Substitutions in a nanobody against a Chloroflexota GYD domain protein

The nanobody covers a mostly helical surface of a GYD domain-containing protein from a Chloroflexota bacterium, where a hydrophobic patch is bordered by polar and charged residues. All structures and binding effects described here are predicted by computation, not measured.

Target sequence: MAYFLIQATYKPESWANQIEDPRSVEDRIRPAIQALGGRLDSAYYAFGEADVVAIAEFPSNDSAGAFSVMVTAAGAVKSVKTTPLMTVNEGMEMMKKAGKSAGKYKAPLSAQKVTSG

Starting nanobody: QVQLAESGGGLVQAGGSLRLSCAASGRTISNFLLGWFRQAPGKERDFVAGIVGSEDRTYYADSVKGRFTITRDNYKNTLYLQMDSLKPEDTAVYYCKGVKLSSRDGGVYEVWGQGTLVTVSS

Predicted starting complex, target first:
């Protein structure tokens, strides 16, 4: 399971229809996420570049991509952006790997050079 | 408006095979996101397998990958799950699920079957 940030923008007609029949955005998307083996973690309305921001787990990039394509193809959203995420712990492990692989690489900051002397 | 009915569950020995069917009535399921889920006693429903799109792209839980195969037959309006190399851990009530996405408001129409019991004896 991996985490993904999903950002979607609704078409104006979709907003108009949602005003007529308001429902939880979680209830609108959770069943499709679940059918692809995913789990909805959280969802929020965000009235900026995206209209809805959600965090979900999916078994693979492939299943997360399938969700994004299906949502777009259904025709209620203008756009959807899907960003793979790392947990904080995964990011720490990535940094430890980078440090081991860098070998003799030294940080480029001149402050380190000055202070370590 | 769509009804789903599972069949093919039963008792089977470890290492054996079963084929589950999910027959749909009311309308075609050719444009649905379809899947199988299972619920062992005292546990949440877990994803098993899903099938989507005109190309029948398939997705599997890690615990069943390589052993289970999801397929569909649009003429019979039926979803299948072929379960091979069954283990006692596969014992559960198996449910089929259909999801159709709405172009109207970005919502979903969701339908579940009633479930079929699969028991795998050691």

Numbering is sequential along each chain and follows no antibody scheme. The target's patch includes P31, A32, A35, L36, M70 and V71. The nanobody's CDR3 reaches a border containing target N17, E20 and R28, while CDR2 meets target D62. Each round modifies the baseline, the best design so far, which is initially the starting nanobody.

Round 1. S103A gives a predicted loss. Binder S103, in CDR3, rests against target G75, and the variant has no reliable modelled pose. Alanine removes only a hydroxyl with no evident hydrogen bond to the target, so the contacts do not explain the result.

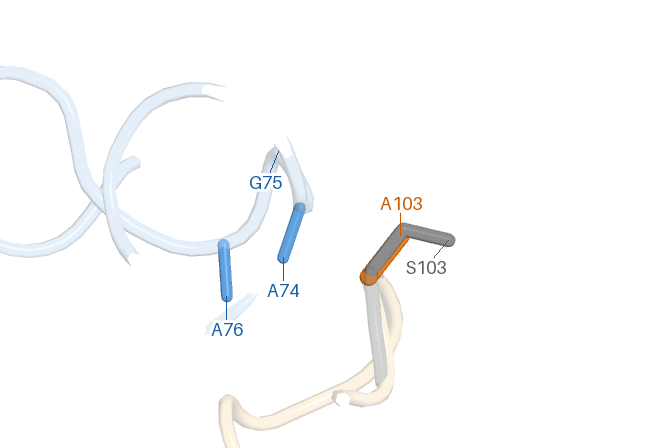
S103A near target A74, G75 and A76, with the old side chain in gray, the new one in orange and target residues in blue. In every panel, a dashed line is a polar contact in that particular model; the text goes by what most predictions agree on, which may be fewer bonds.

Round 2. L34Y is predicted to be severely damaging. Binder L34, in CDR1, only grazes target A35, and with tyrosine the complex cannot be modelled with confidence. The larger ring may disturb the nanobody's own packing.

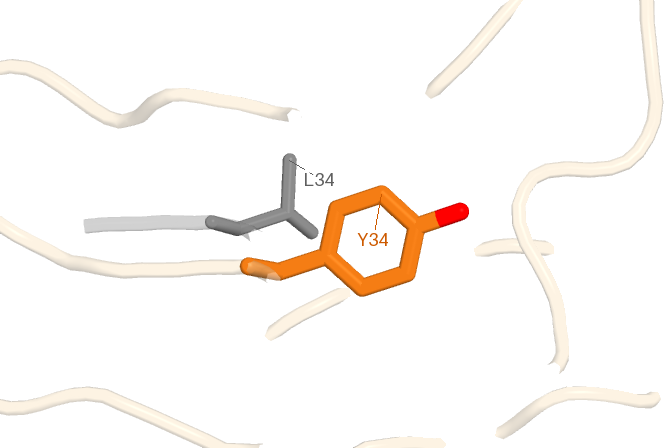
L34Y, with no target residue close enough to be drawn.

Round 3. V108P produces a large predicted loss. The CDR3 valine lies against target R28 and P31, whereas the variant finds no dependable pose. Proline restricts the backbone and lacks an amide hydrogen, either of which could be unsuitable here.

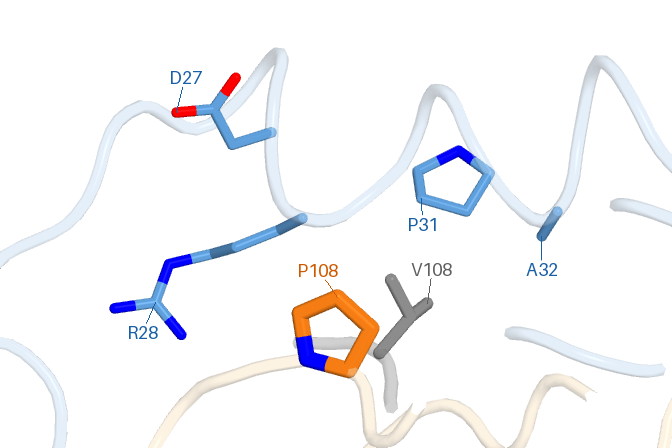
V108P beside target D27, R28, P31 and A32.

Round 4. With V52Y/S103A, predicted binding is essentially unchanged. Tyrosine at CDR2 position 52 contacts target M70, as valine does, and binder A103 keeps the contact with target G75. Since S103A alone is unfavorable on this baseline, the tyrosine may compensate for it. The starting design is retained.

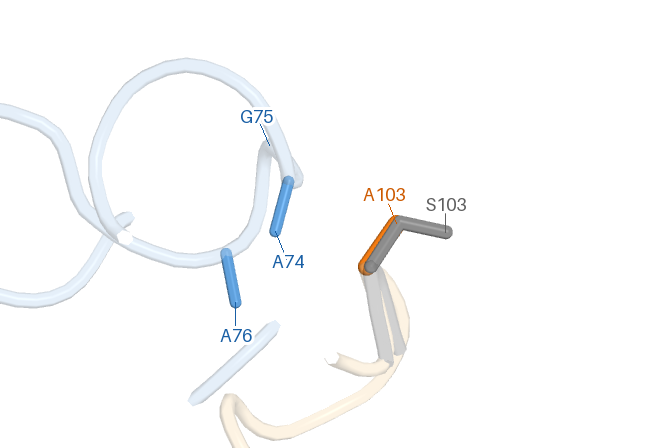
The S103A substitution of this pair, near target A74, G75 and A76.

Round 5. V108A yields a large predicted gain. Alanine keeps the contact with target P31 and replaces valine's packing against target R28 with a hydrogen bond between the two backbones. Its backbone also bonds to target R23. Nearby, binder D105 exchanges a backbone hydrogen bond to target Q18 for packing, and binder S103 loosens from target G75. The smaller side chain probably lets the loop's main chain approach the target more closely. This variant becomes the baseline.

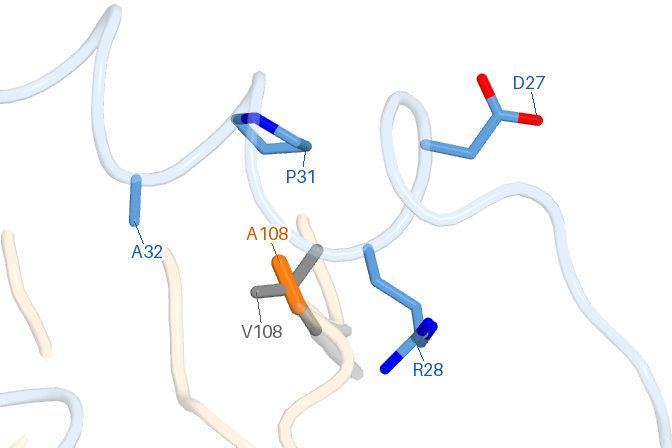
V108A beside target D27, R28, P31 and A32.

Round 6. The G107L/Y109H variant is a poorer predicted binder. In CDR3, G107 only brushes target R23 and R28, while leucine packs against R28. Neither residue at position 109 makes a persistent target contact. Elsewhere, the salt bridge from binder R57 to target D62 disappears, and binder D105 comes near the like-charged target D21. These changes may outweigh the added packing, but neither substitution can be singled out.

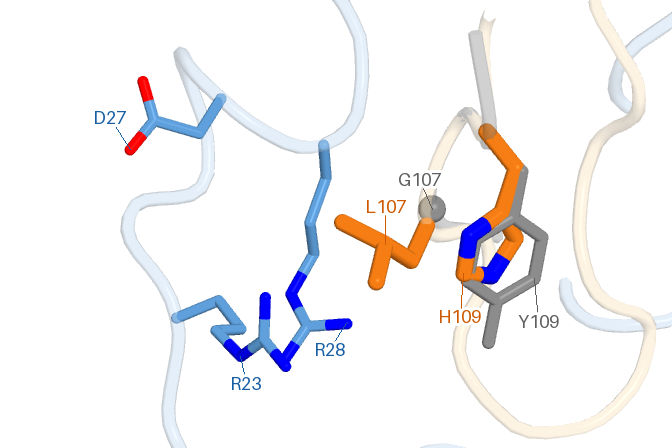
G107L/Y109H, with target R23, D27 and R28.

Round 7. S103A, now on the V108A baseline, is predicted to be tolerated, with no clear change. Serine and alanine both merely skim target A74, G75 and A76. The contrast with round 1 suggests that this position's influence depends on the rest of the loop. The baseline stays.

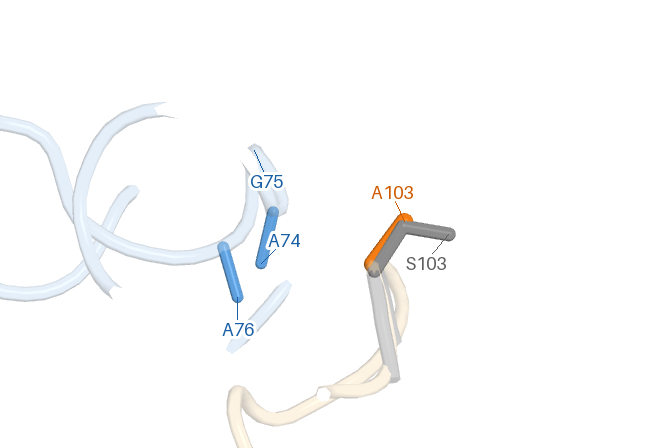
S103A alongside target A74, G75 and A76.

Round 8. R57M/E110I reduces predicted binding. Methionine in CDR2 gives up the arginine's salt bridge with target D62 and lies against target A66. In CDR3, isoleucine contacts target P31 just as glutamate does. Binder Y59 gains a hydrogen bond to the backbone of target D62. The missing charge pair is a plausible cause, although the substitutions are not tested separately.

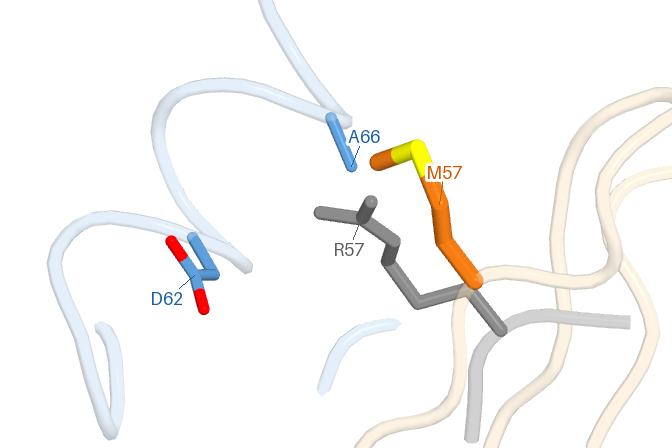
The R57M substitution, with target D62 and A66.

Round 9. V99E brings a large predicted loss. This CDR3 valine sits on target P31 and A32, and the variant cannot be placed reliably. Glutamate would bring a charge against nonpolar side chains that cannot compensate for its loss of water, which probably accounts for the result.

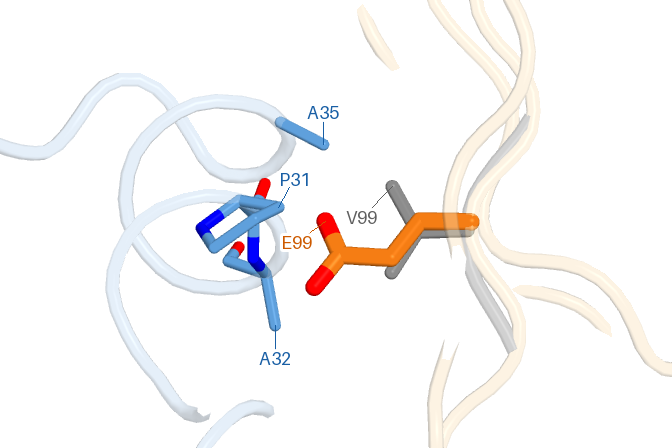
V99E overlaid on the baseline pose, with target P31, A32 and A35.

Round 10. R57F/A108V is a much poorer predicted binder. Phenylalanine forfeits the salt bridge to target D62 and finds no stable contact in its place. Valine again packs against target R28 and P31, but the backbone hydrogen bonds to target R23 and R28 are gone, as is the packing of binder D105 on target Q18. Round 5 implicates the return to valine, while the share due to R57F is unknown.

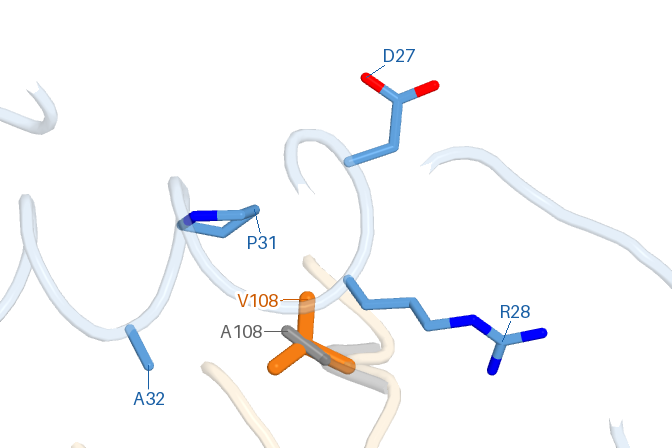
The A108V substitution, beside target D27, R28, P31 and A32.

Round 11. V52Y/S103A, applied to the V108A baseline, is predicted to be advantageous. Position 52 still contacts target M70, position 103 remains marginal, and binder L101 loses its contact with target A74. S103A alone is neutral on this baseline, which points to the tyrosine, alone or in combination with it. An aromatic ring may cover methionine better than valine does, though no new contact confirms this. Both substitutions are carried forward.

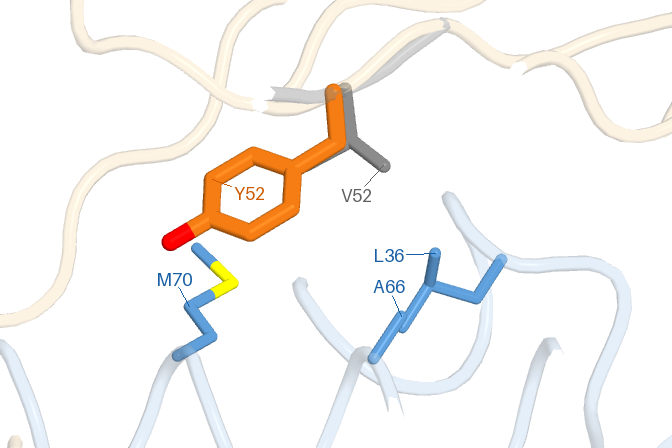
The V52Y substitution, with target L36, A66 and M70.

Round 12. Predicted binding is greatly reduced by Y52F/Y59G. In the baseline, these CDR2 tyrosines cover target M70 (Y52) and target L36, D62 and S63 (Y59). No trustworthy pose emerges for the variant. Removing the whole side chain at 59 seems more disruptive than removing a hydroxyl at 52, but the two effects are not separated.

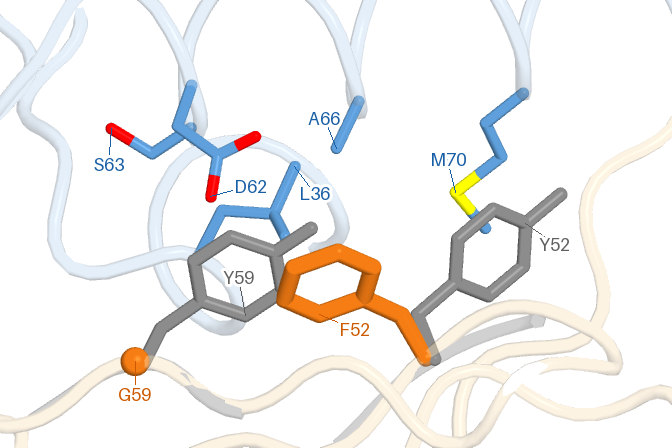
Y52F/Y59G overlaid on the baseline pose, with target L36, D62, S63, A66 and M70.

Round 13. G50L/Y59E results in a large predicted loss. Binder G50, in CDR2, lies at the edge of contact with target A35, and the variant's placement is uncertain. Leucine may crowd that space, while glutamate would remove the ring from target L36 and put a negative charge near target D62. Either could be responsible.

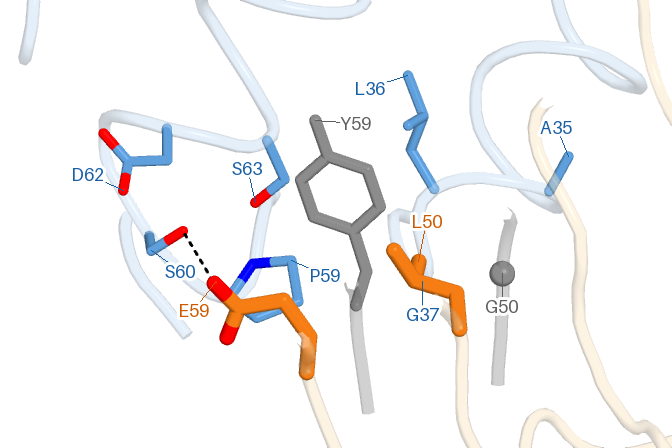
G50L/Y59E, with target A35, L36, G37, P59, S60, D62 and S63.

Round 14. L33W is predicted to be strongly damaging. The CDR1 leucine nestles among target A32, A35, L36 and M70. Tryptophan keeps the last three contacts and adds a hydrogen bond to the A35 backbone, but no longer packs on A32. Binder L101 picks up target A32 and A74, while binder K97 loses its packing on target P31. The indole may be too bulky for this site, shifting its neighbors at a cost that the new contacts do not repay.

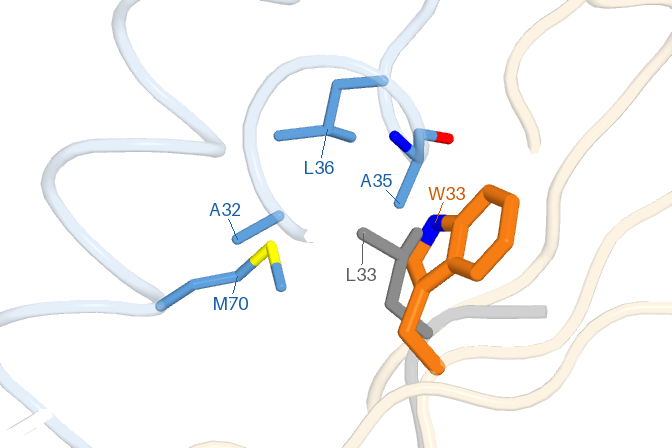
L33W among target A32, A35, L36 and M70.

Round 15. Y52V/Y59K sharply reduces predicted binding. The nanobody adopts a different pose: V52 leaves target M70 for target W15 and F47, and K59 leaves target L36, D62 and S63 for target P12, E13, W15 and A16. Removing both rings apparently undermines the original arrangement, and lysine does not settle beside the acidic D62.

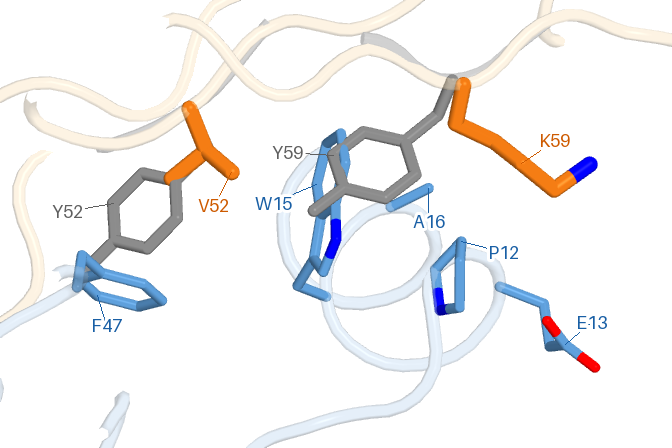
Y52V/Y59K, with the baseline binder overlaid on the variant's pose and target P12, E13, W15, A16 and F47 drawn.

Round 16. G107D gives a predicted loss. Where glycine makes only glancing contact, aspartate forms salt bridges with target R23 and R28 and packs against R28. Binder D105 also pairs with R28, and binder K97 reaches target A35. However, the backbone hydrogen bond from binder A108 to target R23 is lost. Together with round 6, this suggests that glycine allows a loop shape worth more than added side-chain contacts.

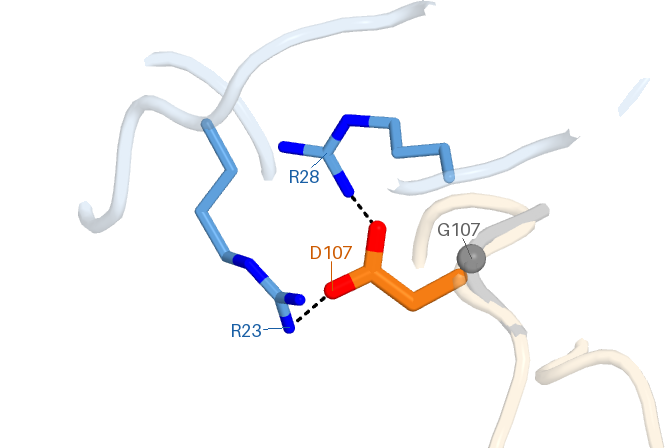
G107D beside target R23 and R28.

Round 17. G106E is a far poorer predicted binder. This CDR3 glycine makes slight contact with target R28 and A76, and the variant has no convincing pose. Despite the nearby positive charge, the turn may need glycine's flexibility or lack room for a side chain.

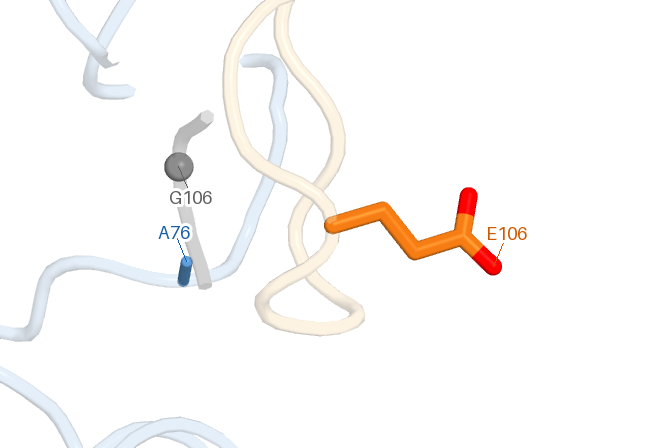
G106E overlaid on the baseline pose, with target A76.

The best design is that of round 11, carrying V52Y/S103A/V108A. It is a much better predicted binder than the starting nanobody, and its interface is modelled with confidence.

Final nanobody: QVQLAESGGGLVQAGGSLRLSCAASGRTISNFLLGWFRQAPGKERDFVAGIYGSEDRTYYADSVKGRFTITRDNYKNTLYLQMDSLKPEDTAVYYCKGVKLSARDGGAYEVWGQGTLVTVSS

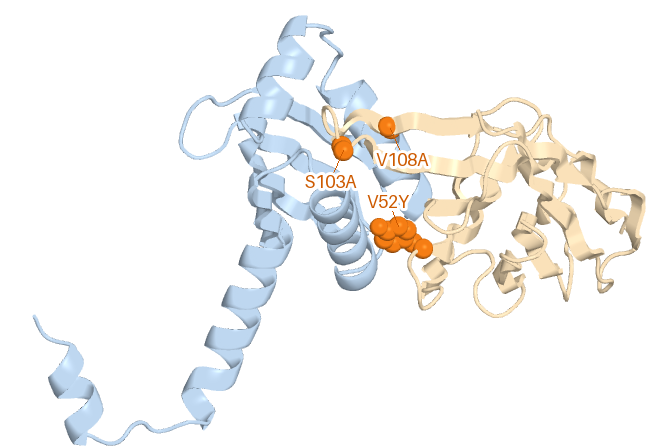
The whole final complex, with the target in pale blue, the binder in pale orange and the side chains that differ from the start as orange spheres.

For this target, the predictions favor a hydrophobic center of moderately sized side chains. Binder L33 and V99 cover the patch around target A32 and M70, supported by L101 and the framework residues F37 and F47, though these last three are not varied. In CDR2, the favored arrangement has tyrosine at 52 against target M70, tyrosine at 59 over target L36, D62 and S63, and arginine at 57 paired with target D62. The evidence for these comes from paired substitutions.

At the polar border, the predictions favor a compact CDR3 turn, with glycines at 106 and 107 and alanine at 108, whose backbone bonds to target R23 and R28. Binder K97, R104 and D105, also unvaried, supply polar contacts to the backbone of target P31, to N17 and E20, and to R28, respectively. Position 103 accepts serine or alanine once A108 is present. The predictions argue against large aromatics at 33 or 34, a negative charge at 99, valine or proline at 108, and replacing the turn's glycines, even where the new side chain offers a salt bridge.